# Shaping a minibinder against a GLPGLI family protein

The target is a GLPGLI family protein, or possibly one domain of it, from an unclassified Gillisia. The site lies almost entirely on beta strands, where lysines and arginines surround a patch of phenylalanine and valine.

Target sequence: MKAIMFYLLAISGIISLQAQEIIELDPANVNYSQTTFVKTGLNEYQFKIDKEHAGKFTKNPIEYVKNNFIINKFIAEVENQDYDSYKVNFRSSKGFLNANYDRDGNLVSTFQQFKNVYMPKEIRDALYLNYTGWSVLKNKYVASGKLDQIDKAAYKIRLERGNKKQNVKLSPNNAKISGIVSN

Starting minibinder, 94 residues: MILDIEKYGGAGNVYIDIEPEKDDYESEEEFEEEKEEIKEKLEELKDYVKENLPDASHLNPNPDDPDDEYQSVFGTDKEDAKEIYEKAKEILEN

Predicted starting complex, target first:
């Protein structure tokens, strides 16, 4: 039920317009075909990444958005209120990037999640060393950023060996250690 | 089941991912019961936020993913994010 209320492609047959304002906007960037922004709250918007670009988005979502989303044009098109910030959810079938922009369009912070991504050598080596004989069933990458840099990241990995299964969380040494889940 | 309650970014995002894994349960019935319990707890949290922190937003970040009902993202200022995080721990970790 919840999934049908908030999205550009959602069928709105049972969705209450009182809970969500939907505004169709011109594309903010010529690199985004077949997409419109959807207002999902007072200063909150959602933008669907075209399937054709989903691979580039998944590989480096912050870089993709910086190169393909013109924040100042977006603000000019949607700004009719004096907001201190703008929150934009960029989404694809593989994952999403939440970006928080300040009043002037500077990227302040990000949060991202992507499923079944390529794990870097550092993570693969840690699995090989610490979970010898286990196979990877799936993974989920989560990361937060300050400005345009990642400051916390983790791979949440489902492993199997014979009839046994376990979930492990590994963080790259080159990003700040994510202690939030393990507190 | 993996319980992840994370506060990301300095600006007040709370990310919750408590997706249950079918293989962790002895039966389909146990798995379905856990899924329903999780959904109820997430709705309790969402209702709390709506009633007590009306300026906070709740986004379903992945509408094309059938597992999105086990994930919640709340975006707000730092003080409200701290409150959401603590409330989520209270509801979901009990």
């Amino acid at each position: 039920m919840k999934a049908i209320m908030f999205y550009l492609l959602a069928i709105s047959g049972i969705i209450s317009l009182q809970a969500q304002e939907i505004i169709e906007l011109d594309p903010a960037n010529v690199n985004y075909s077949q997409t419109t922004f959807v207002k999902t709250g007072l200063n909150e918007y959602q933008f669907k990444i075209d399937k054709e670009h989903a691979g580039k988005f998944t590989k480096n979502p912050i870089e993709y958005v910086k190169n393909n989303f013109i924040i100042n044009k977006f603000i000019a098109e949607v700004e009719n209120q004096d907001y201190d910030s703008y929150k934009v959810n960029f989404r694809s079938s593989k994952g999403f990037l939440n970006a928080n922009y300040d009043r002037d369009g500077n990227l302040v912070s990000t949060f991202q999640q992507f499923k079944n991504v390529y794990m870097p050598k550092e993570i693969r080596d840690a699995l090989y060393l610490n979970y010898t004989g286990w196979s990877v069933l799936k993974n989920k990458y989560v990361a937060s950023g300050k400005l345009d840099q990642i400051d916390k990241a983790a791979y949440k990995i489902r492993l199997e060996r014979g009839n046994k299964k376990q979930n492990v969380k590994l963080s790259p040494n080159n990003a700040k250690i994510s202690g939030i889940v393990s507190n | 089941m993996i319980l992840d309650i994370e506060k990301y970014g300095g600006a007040g995002n709370v990310y919750i991912d408590i997706e249950p894994e079918k293989d962790d349960y002895e039966s389909e019935e146990e798995f379905e019961e856990e899924k329903e319990e999780i959904k109820e707890k997430l709705e309790e949290l969402k209702d709390y936020v709506k009633e007590n922190l009306p300026d906070a937003s709740h986004l379903n970040p992945n509408p094309d993913d059938p597992d999105d009902e086990y994930q919640s993202v709340f975006g707000t200022d730092k003080e409200d994010a701290k409150e959401i995080y603590e409330k989520a721990k209270e509801i979901l970790e009990n």

All structures and outcomes here were computed, with no laboratory measurement. Target residues are abbreviated (Phe96), while binder residues are spelled out.

## Strands and loops around the phenylalanines

The first design changed leucine 59 to isoleucine and proline 63 to lysine. The leucine, in strand 3, had grazed Glu44, Asn89 and Asn98, and the loop proline had rested on Arg91. Predicted binding was about unchanged, so the start remained the current lead. In a shifted pose, isoleucine settled against both asparagines while lysine found no steady partner, perhaps an even trade.

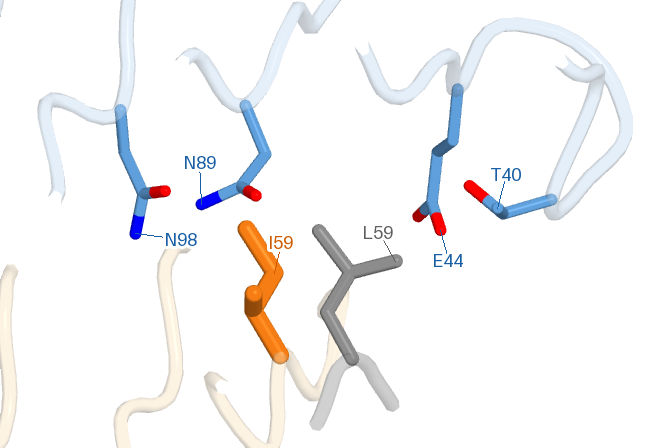
Leucine 59 to isoleucine near Glu44, Asn89 and Asn98, with the old side chain gray, the new orange and target residues blue. Each close-up shows one of several predicted models, with close polar atoms joined by dashes; a bond that most other predictions lack is treated as absent in the text.

Next came glycine 9 to glutamate and asparagine 13 to aspartate, at positions that had brushed Ser144 and Ser109, respectively. The result was predicted parity in affinity, and neither was kept. Neither acid formed a salt bridge, which may explain why the added charge achieved little.

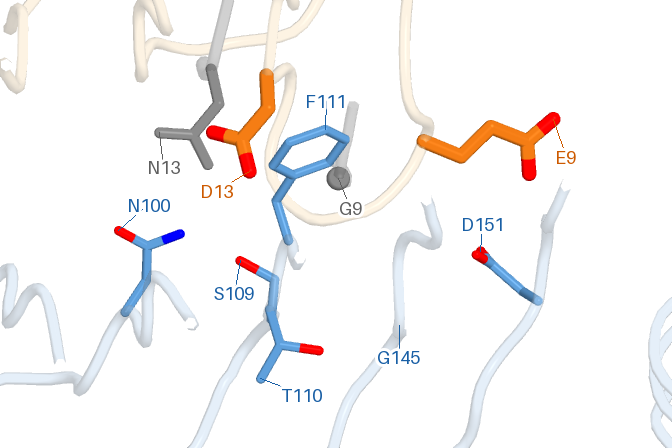
Asparagine 13 to aspartate and glycine 9 to glutamate, with Ser109, Thr110 and Phe111.

Glutamate 43 to arginine, at a helix position without steady target contact, accompanied valine 73 to glycine, where strand 4 had leaned on Phe96. The complex was predicted to form less readily, and both were dropped. No reliable pose emerged. Glycine removes hydrophobic surface and can loosen a strand, though the arginine may have contributed.

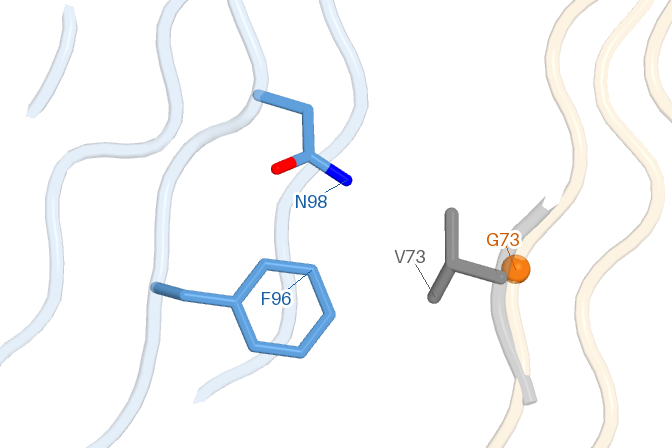
Valine 73 to glycine, beside Phe96 and Asn98.

Glutamine 71 to serine shortened a loop residue that had hydrogen-bonded to Gln113. The predicted effect was stronger binding, making this the current lead. Serine had no steady partner and proline 63 left Arg91, so the contacts offered no explanation. The smaller side chain may have allowed the accompanying shift in pose.

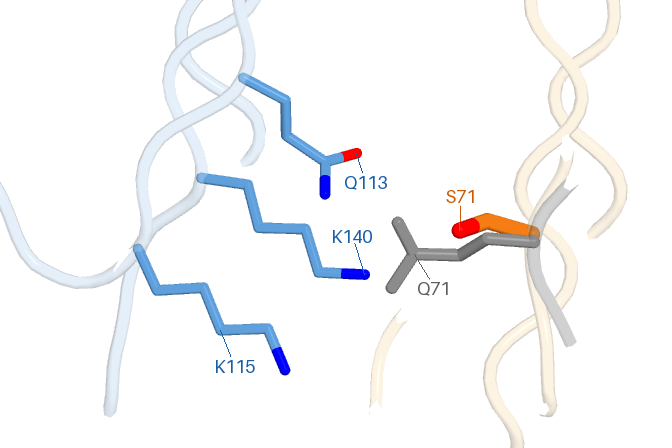
Glutamine 71 to serine, with Gln113, Lys115 and Lys140.

## Strands 1 and 2 and the lysine cluster

Glutamate 19 to arginine replaced strand 2's salt bridges to Lys138 and Lys140, while aspartate 55 to serine altered a loop residue with no steady contact. Binding-wise, the modelled variant was improved and became the current lead. The pose moved, serine made a backbone hydrogen bond with Lys87, and glutamate 6 reached Lys156. These gains may have outweighed placing a positive arginine beside lysines.

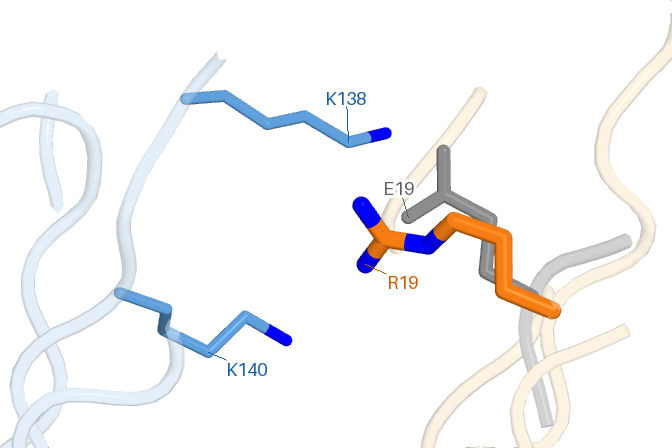
Glutamate 19 to arginine near Lys138 and Lys140, with the old binder laid onto the new pose.

The next design combined lysine 7 to phenylalanine, arginine 19 to glutamate and valine 73 to arginine. The lysine had made a backbone hydrogen bond with Lys152, the arginine had faced Lys138 and Lys140, and the valine had touched Phe111. Predicted affinity fell sharply, and the design was discarded. Without a dependable pose, no mutation could be singled out.

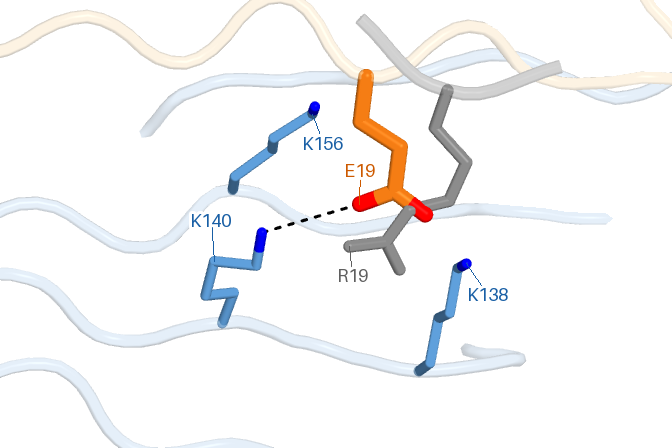
Arginine 19 to glutamate, with Lys138, Lys140 and Lys156.

Lysine 7 to phenylalanine was then tried alone, at that same strand 1 contact with Lys152. The complex was expected to form far less readily, and the current lead stood. Again the pose was uncertain. A backbone bond needs no particular side chain, so phenylalanine may instead have disturbed the strand itself.

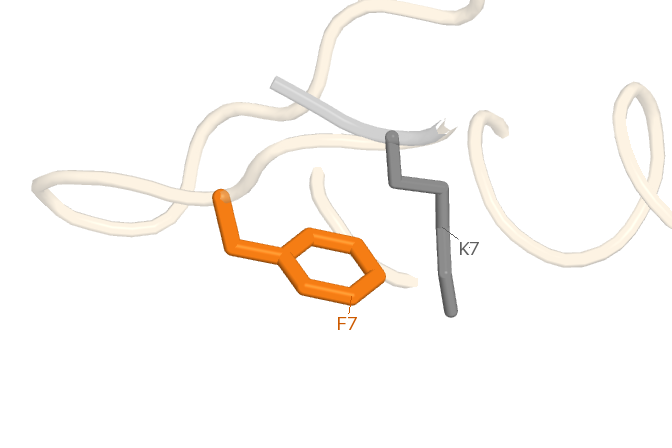
Lysine 7 to phenylalanine, laid onto the earlier pose, with no target residue close enough to draw.

Arginine 19 to glutamate and valine 73 to arginine were also tested as a pair, at the positions facing the lysines and Phe111. Binding was predicted to be much weaker, and the pair was set aside. Arginine 73 bridged to Glu44, glutamate 19 only skimmed Lys115 and Lys140, and strand 1 lost its salt bridges to Lys156. Replacing a hydrophobic contact with a charge plausibly pulled the binder out of position.

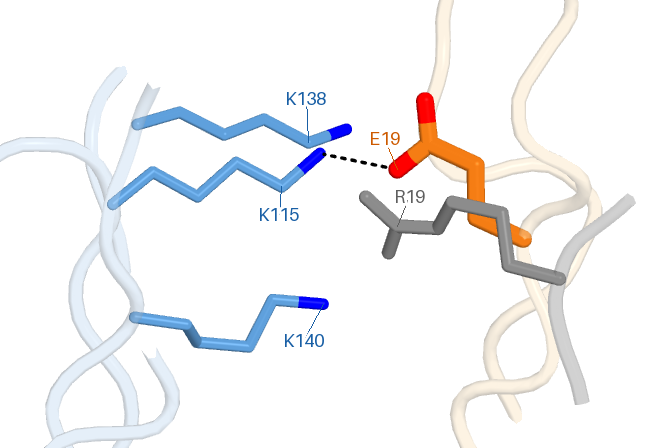
Arginine 19 to glutamate, with Lys115, Lys138 and Lys140.

Another design joined aspartate 17 to glutamine, arginine 19 to glutamate and leucine 59 to threonine. The aspartate had paired with Lys140, the arginine still faced like charges, and the leucine lay against Phe96, Asn98 and Phe111. Predicted binding improved, giving a new current lead. Glutamine hydrogen-bonded to Lys156, and glutamate recovered its bridges to Lys138 and Lys140. Threonine, with both a methyl and a hydroxyl, touched Phe96 while hydrogen-bonding to Asn98. Any of these could have helped.

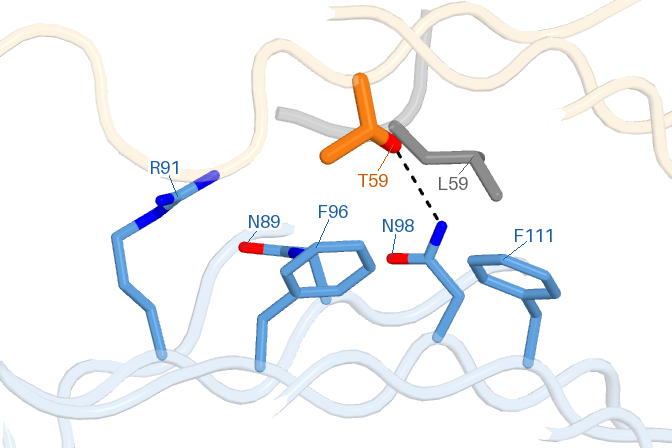
Leucine 59 to threonine, among Phe96, Asn98 and Phe111.

## Charged loops and their neighboring strands

Aspartate 65 to glutamine and aspartate 67 to glutamine neutralized loop residues that had salt-bridged to Lys115, the latter also to Lys138. A large predicted loss of affinity followed, and the aspartates stayed. The bridges vanished, as did nearby backbone bonds to Arg91, suggesting that negative charge had anchored this loop.

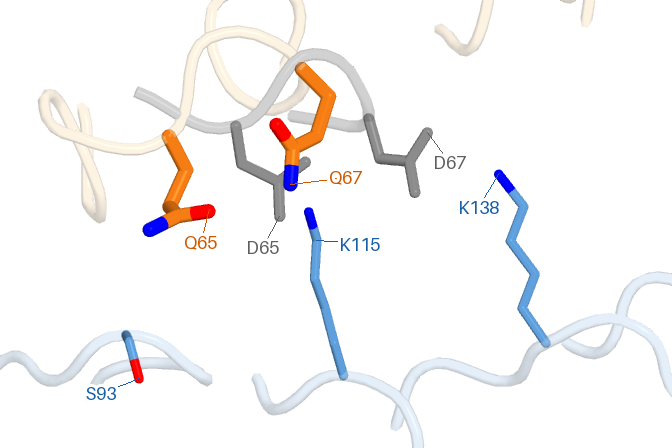
Aspartates 65 and 67 to glutamine, with Lys115 and Lys138.

Glutamate 19 to aspartate shortened the acid bridging Lys138 and Lys140, and alanine 56 to leucine enlarged a loop residue grazing Lys87. The modelled complex formed much less readily, so neither was retained. Aspartate reached only Lys140, and leucine merely brushed Glu44. Lost reach or added bulk could have been responsible, despite new salt bridges elsewhere.

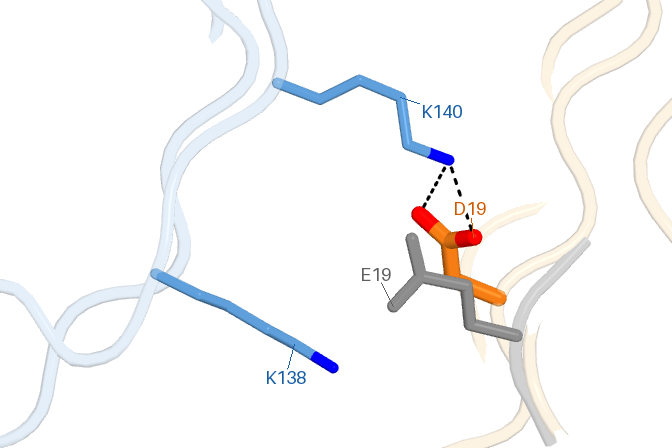
Glutamate 19 to aspartate, beside Lys138 and Lys140.

Glutamate 21 to arginine, aspartate 68 to leucine and serine 71 to lysine came together. The glutamate had paired with Arg158, the aspartate had engaged Gln113 and Lys140, and the serine had just reached Lys140. Expected binding became far weaker, leaving the current lead in place. No convincing pose was found, possibly because the loops had turned more positive opposite an already positive surface.

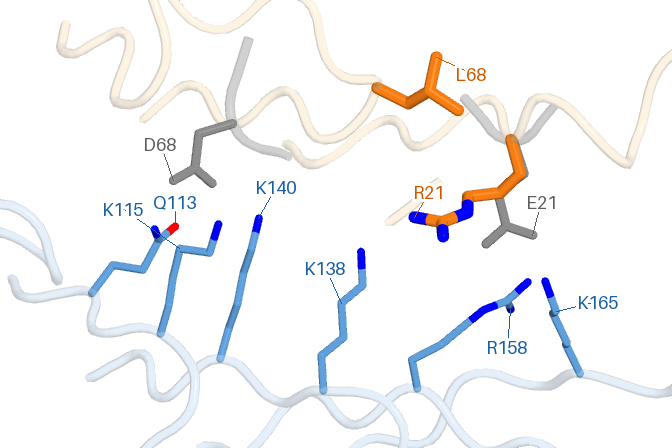
Aspartate 68 to leucine and glutamate 21 to arginine, laid onto the earlier pose, with Gln113, Lys140 and Arg158.

## The aromatic patch and the surroundings of Lys140

One design carried glutamate 6 to histidine, tyrosine 8 to alanine and glutamine 17 to serine. The glutamate had bridged Lys156 and Lys169, the tyrosine had covered Phe111, Val142, Ser144 and Lys152, and the glutamine had bonded to Lys156. Predicted binding was severely impaired, and all were dropped. The binder shifted, with histidine moving onto Phe111, alanine onto Lys146 and serine bonding to Lys140. Backbone bonds to Lys152 and Ser144 disappeared, suggesting that the ring, the acid or both had positioned strand 1.

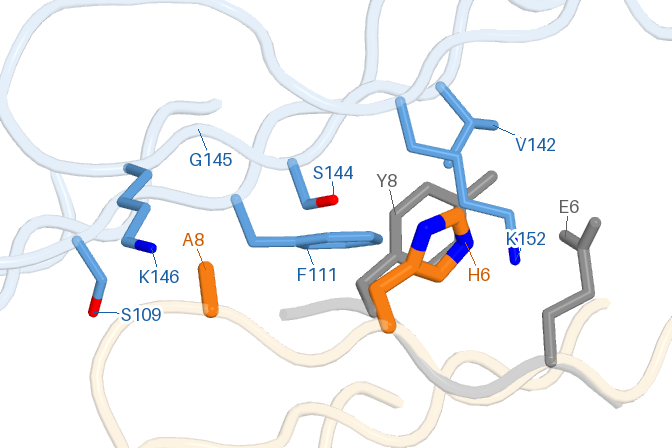
Tyrosine 8 to alanine and glutamate 6 to histidine near Phe111, Val142 and Lys152, with the old binder laid onto the new pose.

Glutamine 17 to asparagine shortened the partner of Lys156, while proline 61 to glycine altered a loop residue contacting Arg91, Phe96 and Gln113. Predicted affinity rose, and this became the current lead. Asparagine 17 and serine 71 hydrogen-bonded to Lys140, and asparagine 62 to the backbone of Ser93. Glycine itself scarcely met Arg91, but its flexibility may have let the loop settle.

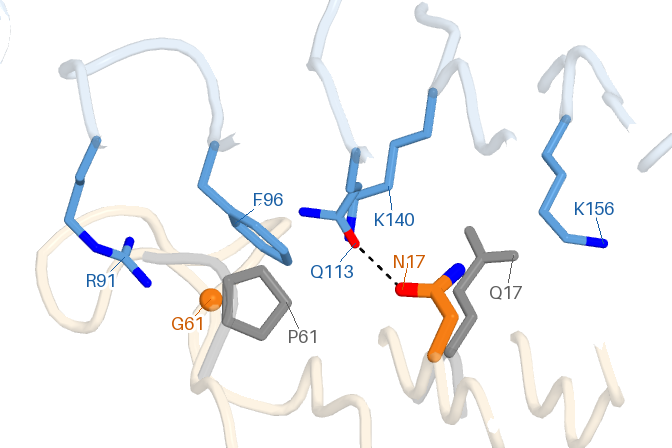
Proline 61 to glycine and glutamine 17 to asparagine, with Arg91, Phe96, Lys140 and Lys156.

Glutamate 19 to tryptophan replaced the partner of Lys138 and Lys140, and aspartate 68 to glutamate lengthened an acid engaging Gln113 and Lys140. The complex was predicted to form less readily, and the current lead stayed. Tryptophan spread across Lys138, Lys140 and their neighbors, while glutamate 68 kept only Gln113. The added packing apparently did not repay the lost salt bridges.

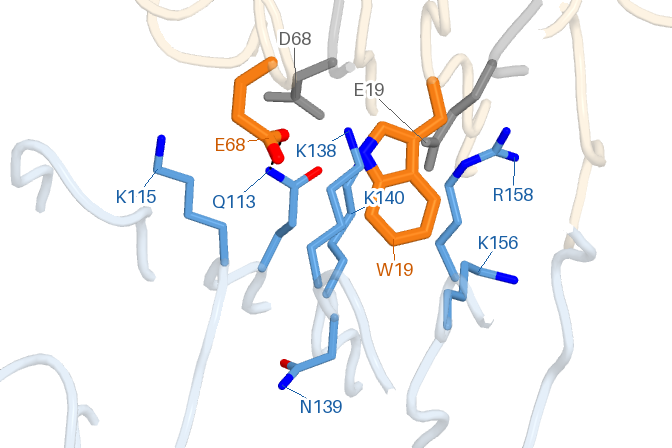
Glutamate 19 to tryptophan and aspartate 68 to glutamate, with Gln113, Lys138 and Lys140.

## What this target wants

The best design carried aspartate 17 to asparagine, aspartate 55 to serine, leucine 59 to threonine, proline 61 to glycine and glutamine 71 to serine. Its interface was confidently modelled, and its predicted binding far exceeded the start's.

Final sequence: MILDIEKYGGAGNVYINIEPEKDDYESEEEFEEEKEEIKEKLEELKDYVKENLPSASHTNGNPDDPDDEYSSVFGTDKEDAKEIYEKAKEILEN

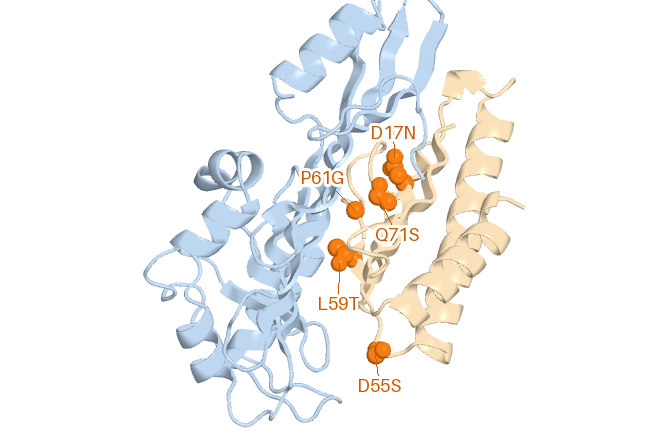
The final complex, with the target pale blue, the binder pale orange and the changed side chains as orange spheres.

The predictions favored a hydrophobic center, with tyrosines 8 and 15 over Phe111 and Val142, and valine 73 against Phe96 and Phe111. Around it they favored acids facing the target's positive charges: binder positions 4 and 6 at Lys156, 19 at Lys138 and Lys140, 21 at Arg158, 65 and 67 at Lys115, and 68 at Lys140. Compact polar residues suited positions 17, 55, 59 and 71, alongside glycine at 61.

Most mutations came in groups, so individual preferences remain tentative, and one improved design even carried arginine at 19. The predictions argued most directly against phenylalanine at 7 and against neutralizing 65 and 67 together. They also discouraged stripping the ring from 8, putting glycine or arginine at 73, and trading loop acids for positive or hydrophobic side chains.